# Editing a minibinder against a putative nickel-responsive regulator

Our starting design was a 68-residue minibinder that laid one strand along the edge of its target's β-sheet and a helix across the sheet's face. The target was a putative nickel-responsive regulator from the TACK group of archaea.

Target sequence: MPCWCYPRIKSFMINYLIYNGRYMTKIIRVGVTFPPDLLRDFDEIIGKIGYESRSKAVQDAVRMFVSERKWIQEEKGVHAGVLVMLYDHEVRELESTLTHIQHHYTHIISSTMHIHLTERDCLEAIAVKGDAGEIRKLSDELAAKRGVKILKTMFV

Starting binder: EEAARYRASLRMRPDDDDEWLEATAEIEVFRRGGRIRYRVRVTVRSKIESEEDLRLLRLQFELVAELL

Co-folded model of the target and the binder:
């Protein structure tokens, strides 16, 4: 029987920066507004982390947001990835609804993994291979259901 | 070291087989050297031979471990 052990999570961090050459970016100045309490919390957190400037921290946060949304916007062709969702197991009919939705996408689903974390929380990871548009539709349909608390997606 | 254990139920269709296989995995999450790490044991009846399927399986556990 096969057995896999992952002793280090960070060891698979990538090196997609195969070549750490120079890069130059043009800077564009913009103004944004924040609720005072949100900005106060943000500044306190980035100060503890050790960010050199608010601008750098905001750029990193925006870069993360953009990265997460790019596959939603217009990905084309065949892709492989994983959807991970956390949902409330005790929401009436949610589990059967999520299963019903997935049944319509079996042609792109290669595996599912289900973990009961607590009496209420279930964690499900769905491996997908297929058309990017269909992967997006599946993700959107699952995320939209009441009781799905988190849904994350990562392409390989 | 202290560890938390989780049991996962899996349904898999490796290598584009028409038949779904069921499997179980035990996930052990522990702290070592100030980092959170995980160890996974998967029990399946069939051999998984596709490198892409193995990579997807690893990614499933990696993403799940971030949320445990």
């Amino acid at each position: 029987m096969p057995c896999w052990c992952y002793p280090r999570i960070k060891s698979f961090m990538i090196n997609y920066l195969i070549y750490n050459g120079r890069y130059m970016t043009k800077i564009i100045r913009v103004g944004v507004t924040f609720p005072p309490d949100l900005l106060r919390d943000f500044d306190e957190i980035i100060g503890k982390i050790g960010y050199e400037s608010r601008s750098k921290a905001v750029q990193d946060a925006v870069r993360m947001f953009v990265s997460e949304r790019k596959w939603i916007q217009e990905e084309k062709g065949v892709h492989a990835g994983v959807l991970v969702m956390l949902y409330d197991h005790e929401v009436r009919e949610l589990e059967s609804t999520l299963t019903h939705i997935q049944h319509h996408y079996t042609h792109i689903i290669s595996s599912t993994m289900h973990i009961h974390l607590t009496e209420r929380d279930c964690l499900e990871a769905i491996a997908v291979k297929g058309d990017a548009g269909e992967i997006r539709k599946l993700s959107d349909e699952l995320a939209a259901k009441r009781g799905v608390k988190i849904l994350k997606t990562m392409f390989v | 070291e202290e560890a938390a254990r989780y049991r996962a139920s899996l349904r898999m269709r490796p290598d584009d087989d028409d038949e779904w296989l069921e499997a179980t995995a035990e996930i052990e999450v522990f702290r070592r050297g100030g980092r959170i790490r995980y160890r996974v044991r998967v029990t399946v009846r069939s051999k998984i031979e596709s490198e892409e399927d193995l990579r997807l399986l690893r990614l499933q556990f990696e993403l799940v471990a971030e949320l445990l």

Every structure and outcome here was computed, and none was measured in a laboratory.

Binder Ser9, Arg11 and Arg13 paired, backbone to backbone, with target His114, Thr112 and Ser110. The helix covered a hydrophobic patch that included target Val82, Met113, Leu123 and Met154, flanked by salt bridges to target Lys129 and Lys152. The binder's third strand met the target's N-terminal segment. We will compare each mutant with the incumbent, the best design up to that point.

## 1. R13K+Y38H+Q60A

Binder Arg13 hydrogen-bonded to the backbone of target Thr106 and Ile109, and binder Tyr38 paired with target Tyr6. Binder Gln60 lay in the hydrophobic patch, bonding to target Ser111 and Ala125. With these edits, the binder's predicted hold loosened sharply. No reliable pose emerged, so the loss could not be traced to one edit.

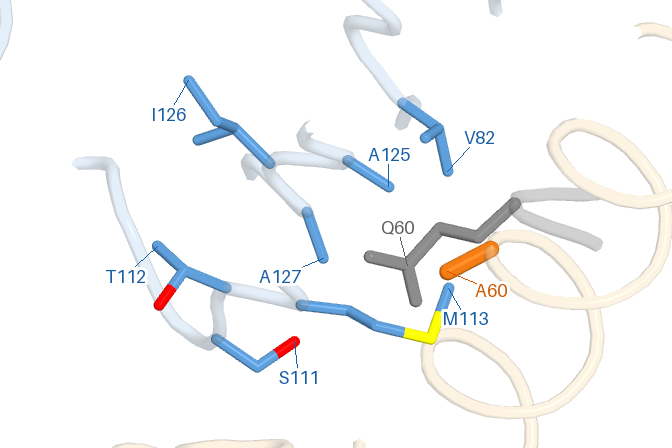
Q60A beside target Val82, Ser111, Met113 and Ala125, with the old side chain gray, the new one orange and target residues blue. These views use one predicted model apiece and draw its polar contacts as dashes; only those that persist from model to model count as bonds in the text.

## 2. W20F+Y38L+Q60S

Binder Trp20 rested on target Ile109 and Ser110, while binder Tyr38 and Gln60 sat as just described. This mutant was expected to bind more avidly, and it became the incumbent.

In a shifted pose, binder Phe20 met target Thr106 and Ile109, and binder Ser60 touched target Val82. The third strand, including Leu38, gave up its original N-terminal contacts, which suggested they were dispensable. No edit could be credited alone.

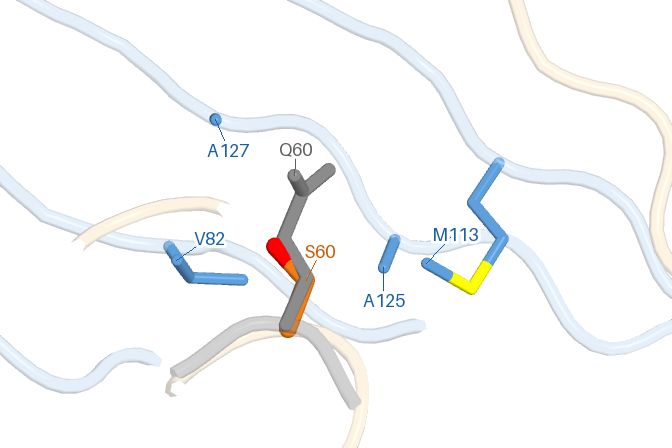
Q60S with target Val82, Met113, Ala125 and Ala127.

## 3. L57F

Leu57, on the binder's helix, leaned against target Tyr16. Consider L57F, which tended to worsen predicted binding. The pose moved, and the phenylalanine found no lasting partner on the target. Its rigid ring may have fitted poorly where leucine had sat.

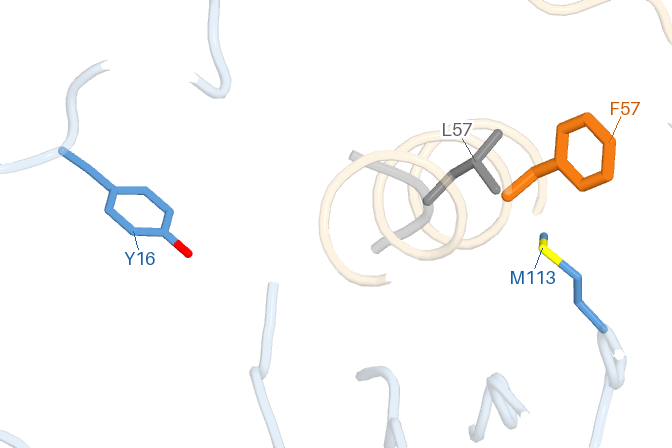
L57F near target Tyr16 and Met113.

## 4. L10E+S60D

Binder Leu10 lay against target Met113, and binder Ser60 against target Val82. Following these edits, the binder was predicted to bind far less tightly, and its placement became uncertain. Burying a carboxylate against a hydrophobic surface is costly, and either new residue could have paid that price.

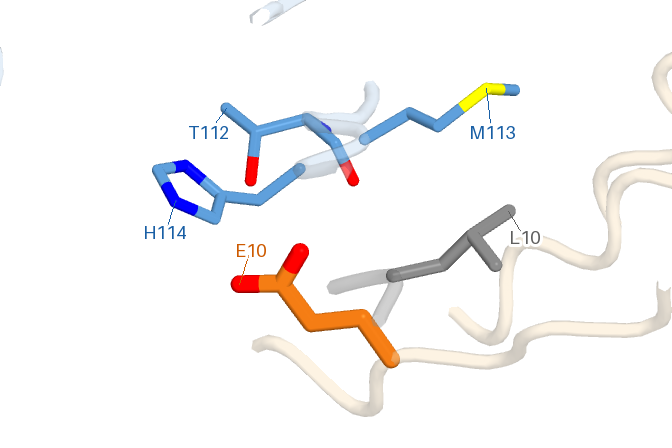
L10E beside target Thr112, Met113 and His114.

## 5. A8V

Ala8, on the binder's pairing strand, nestled against target Met113 and Ile115. Once A8V was introduced, the modelled interaction weakened greatly, leaving no trustworthy pose. Valine ordinarily suits strands, so the likelier trouble was too little room for its extra methyl groups.

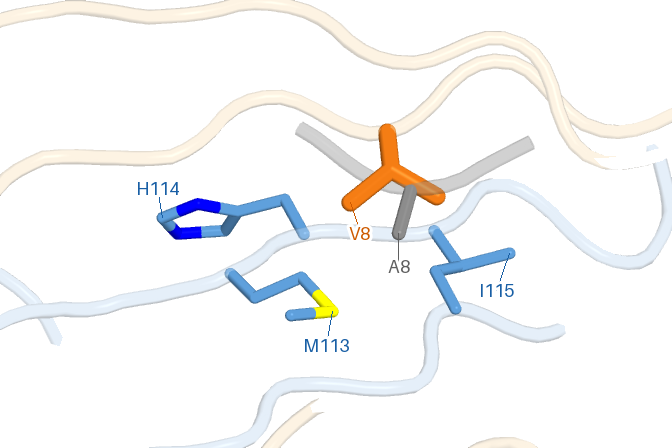
A8V facing target Met113, His114 and Ile115.

## 6. A8V+L38F+V44N

Here the Ala8 edit had company. Binder Leu38 had no regular target partner, and binder Val44 only grazed target Arg8, Phe12 and Ile14. With all three edits, the computed hold loosened drastically, and no clear pose remained. A8V had been enough to do that alone, so we learned only that its companions did not rescue it.

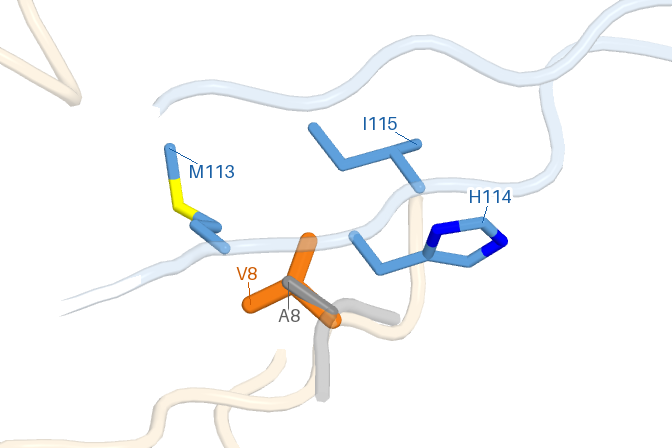
A8V, one edit of this mutant, with target Met113, His114 and Ile115.

## 7. R13K

Binder Arg13 now hydrogen-bonded to the backbone of target Thr106, His107 and Ile109. The binder with R13K was expected to bind about as avidly as the incumbent, which stayed in place.

Lysine lost the bond to target His107 but kept the others, along with the strand pairing. Either long, positive donor apparently served, making R13K a less likely culprit in the first mutant.

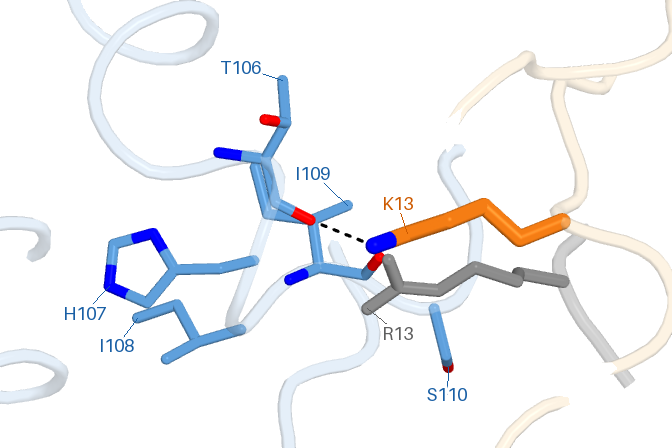
R13K along target residues Thr106 to Ser110.

## 8. V40P

Val40, in the binder's third strand, brushed target Tyr16 and Ile18. Consider proline here, which tended to worsen binding in the prediction. It made no persistent target contact, although binder Asp53 gained a hydrogen bond to target Ser110. Proline lacks a backbone NH and may have disturbed the binder's own sheet.

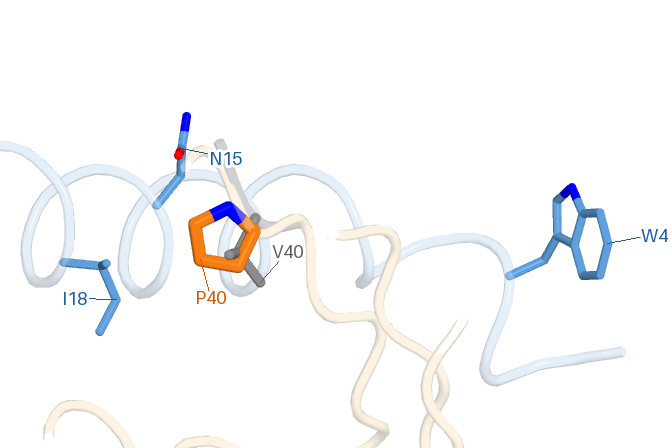
V40P with target Trp4, Asn15 and Ile18.

## 9. L57I

This edit swapped binder Leu57, still resting on target Tyr16, for its isomer. Following L57I, predicted binding was much less tight, with no dependable pose. Isoleucine branches closer to the backbone and suits helices less well. Taken with L57F, this suggested that leucine's shape mattered beyond its hydrophobicity.

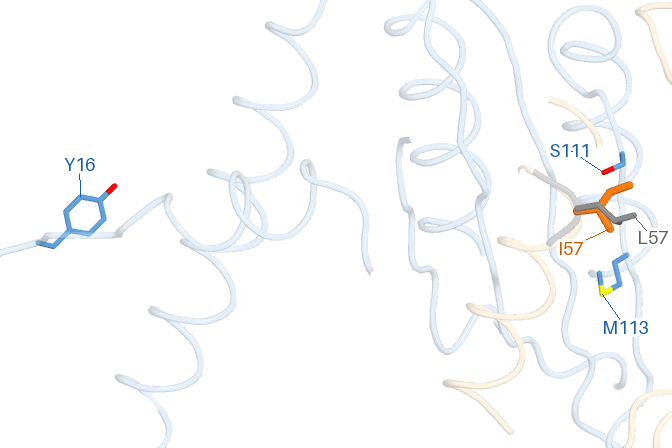
L57I near target Tyr16, Ser111 and Met113.

## 10. V44S+R45L

Binder loop residues Val44 and Arg45 both skimmed target Arg8 and Phe12. Once these edits were introduced, the computed interaction strengthened, and both were carried forward.

The binder repositioned, with its Leu45 against target Trp4 and its Ser44 lacking a stable contact. The salt bridge from binder Glu66 to target Lys152 disappeared. The new hydrophobic contact, or removing a positive charge near target Arg8, may have helped, but the edits were not tested separately.

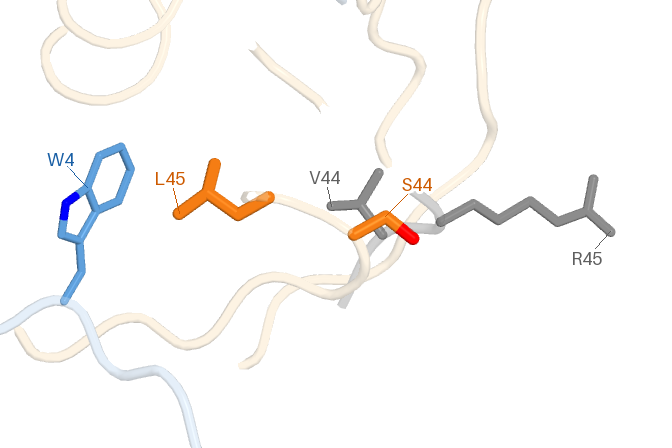
V44S+R45L with target Trp4.

## 11. E62P+L67P

On the binder's helix, Glu62 had no consistent target contact, while Leu67 touched target Leu123. With the two prolines, the predicted hold loosened severely, and the binder could not be placed reliably. Prolines interrupt helical hydrogen bonding, so the helix itself probably suffered.

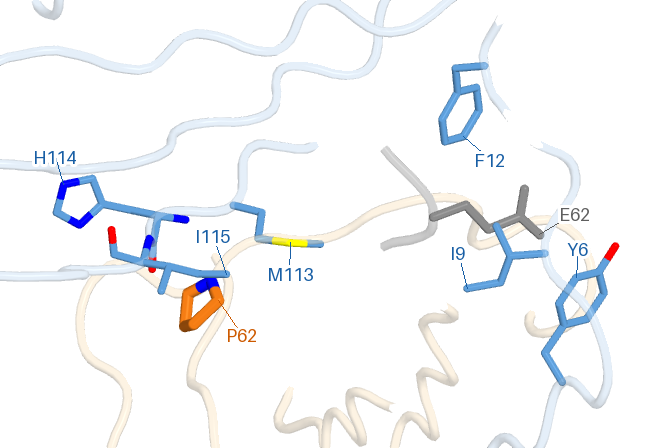
E62P with target residues including Phe12, Met113 and Ile115.

## 12. R11N+R37M+R58A

Binder Arg11 paired through its backbone with target Thr112, binder Arg37 had no firm target contact, and binder Arg58 lay on target Trp4. This mutant was expected to bind far less avidly than the incumbent. There was no credible pose to explain why, though asparagine's low preference for strands was one possibility.

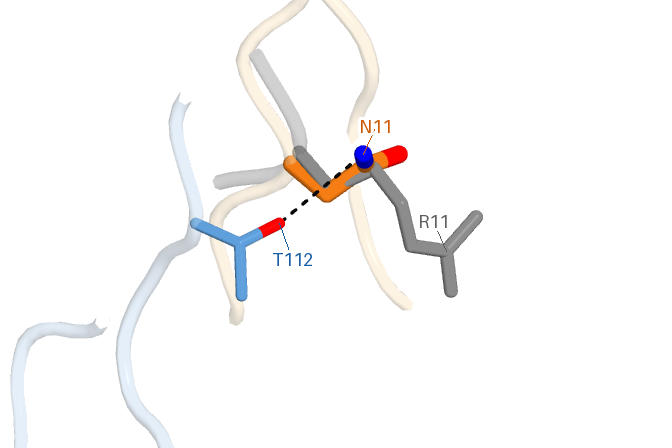
R11N opposite target Thr112.

## 13. L54M+E66V

Binder Leu54 scarcely reached target Trp4, and binder Glu66 no longer had a regular partner. Consider this pair of edits, which tended to worsen modelled binding greatly. No convincing pose resulted, and the sparse earlier contacts did not account for so large a loss.

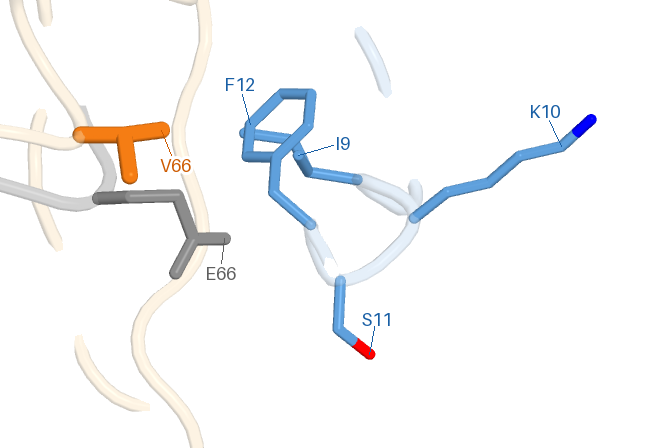
E66V near target Ile9, Lys10, Ser11 and Phe12.

## 14. R11K+E52N+L63Y

Binder Arg11 paired with target Thr112, binder Glu52 touched target Lys129, and binder Leu63 covered target Val82, Val84 and Met154. Following these edits, the binder was predicted to bind less tightly.

In the altered pose, binder Lys11 kept the pairing, binder Asn52 disengaged, and binder Tyr63 missed target Val84. Binder Leu59 also slid from target Val82 and Met154 to Val156. The bulky tyrosine perhaps displaced the helix, though losing a negative charge near target Lys129 could also have mattered.

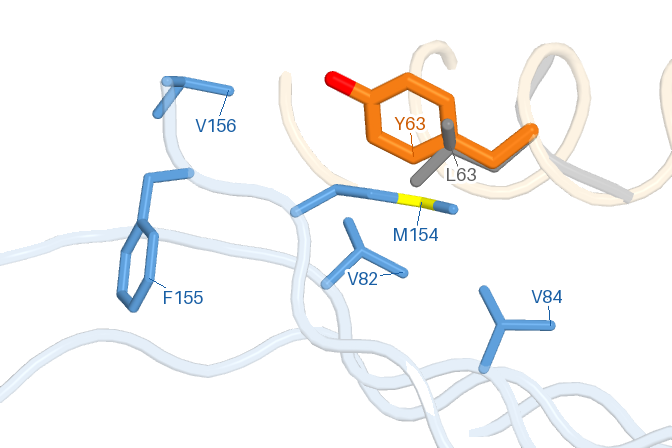
L63Y with target Val82, Val84, Met154 and Val156.

## 15. F20N

Phe20, in a binder loop, covered target Thr106 and Ile109. Once F20N was introduced, the predicted interaction weakened dramatically.

The asparagine held no lasting contact, and the pose changed. Binder Arg13 lost its bond to target Ile109, and binder Asp16 its salt bridge to target Lys129. The aromatic ring had probably anchored the loop and positioned these polar neighbors.

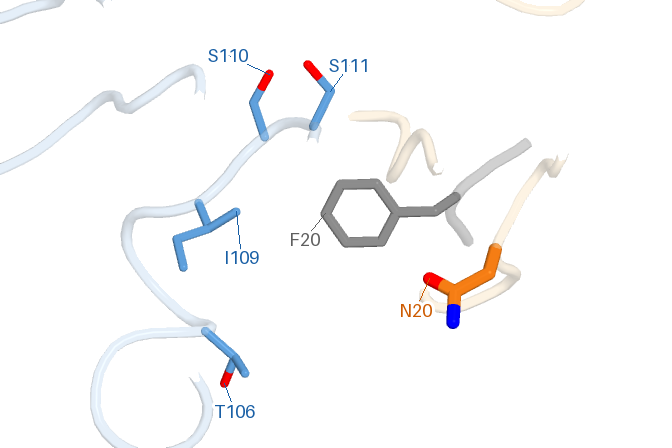
F20N beside target Thr106, Ile109, Ser110 and Ser111.

## 16. L67F

Leu67, near the end of the binder's helix, touched only target Leu123. With L67F, the binder's computed hold tightened, giving us a new incumbent.

The ring reached target Val84, Leu123, Ile150 and Lys152. As the pose adjusted, binder Glu66 regained its salt bridge to target Lys152. Fuller coverage of this hydrophobic corner seemingly outweighed the losses, which included binder Arg13's pairing with target Ser110 and binder Leu45's contact with target Trp4.

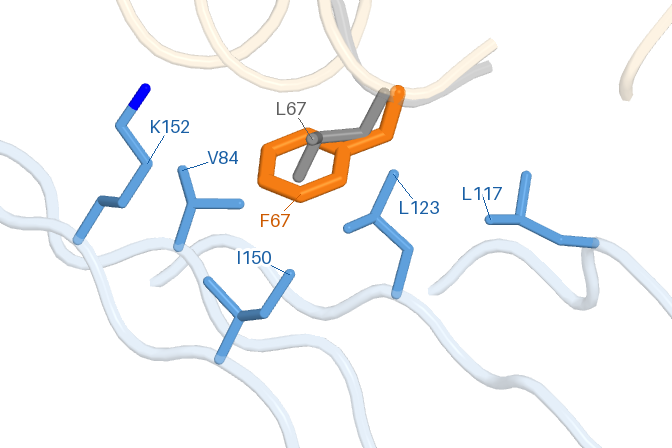
L67F among target Val84, Leu117, Leu123, Ile150 and Lys152.

## 17. L10V+L38Y

Binder Leu10 still pressed on target Met113, while binder Leu38 remained unengaged. The binder with these edits was expected to bind much less avidly, and it had no well-defined pose. Valine may have been too short to reach the methionine, but the restored tyrosine could also have contributed.

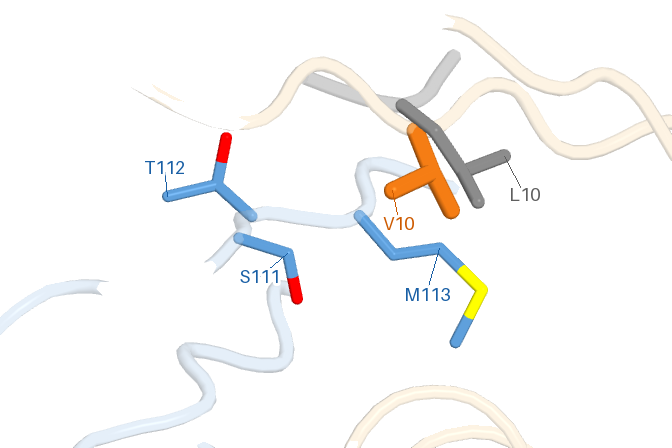
L10V beside target Ser111, Thr112 and Met113.

## 18. D16L+V40L+L57I

Binder Asp16 formed a salt bridge with target Lys129. Binder Val40 lightly touched target Phe12, and binder Leu57 grazed target Ser111 and Met113. Consider this combination, which tended to make predicted binding far worse.

The pose moved, binder Leu16 met target Ser110 in place of the salt bridge, and neither other new residue held a contact. Binder Phe20 also left target Thr106. The lost charge plausibly hurt, but L57I had already been damaging alone.

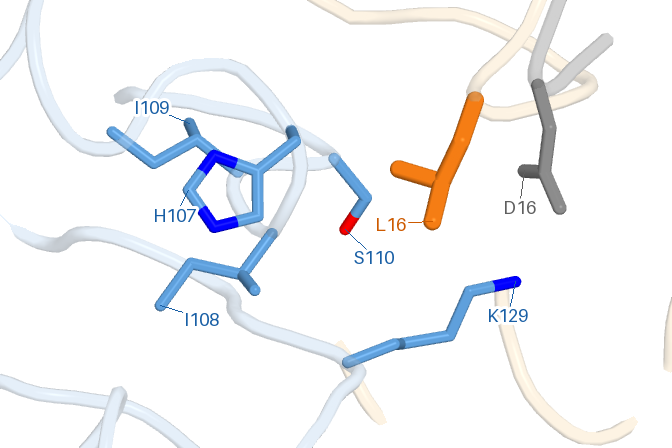
D16L with target Ile109, Ser110 and Lys129.

## What this target wants from a binder

The best design came from mutant 16 and carried W20F+Y38L+V44S+R45L+Q60S+L67F. It was predicted to bind far better than the starting design, with a confidently modelled interface.

Final binder: EEAARYRASLRMRPDDDDEFLEATAEIEVFRRGGRIRLRVRVTSLSKIESEEDLRLLRLSFELVAEFL

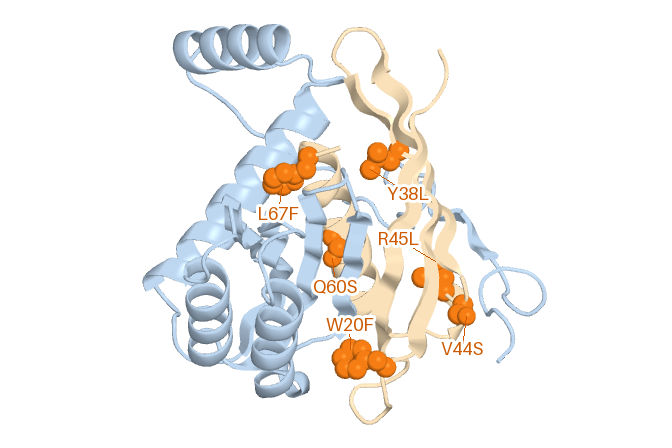
The final complex, with the target pale blue, the binder pale orange and side chains that differ from the start as orange spheres.

The predictions favored a binder strand whose Ser9 and Arg11 paired with target His114 and Thr112. Along that strand, they favored a small alanine at position 8, retained leucine at 10, and accepted arginine or lysine at 13. In the following binder loop, they favored an aromatic ring at 20 over target Thr106 and Ile109.

On the binder's helix, the favored design covered the sheet with Leu56, Leu59, Phe61, Leu63 and Val64, with leucine preferred at 57 and phenylalanine at 67. Acidic residues lined the rim, where binder Asp16 and Asp53 met target Lys129 and binder Glu66 met target Lys152. It needed no steady grip on the target's N-terminal segment.

The clearest things to avoid in the binder were valine at 8, isoleucine or phenylalanine at 57, a small polar residue at 20 and proline at 40. Less certainly, because those edits came in groups, the predictions also disfavored prolines in the helix and negative charges facing the hydrophobic patch.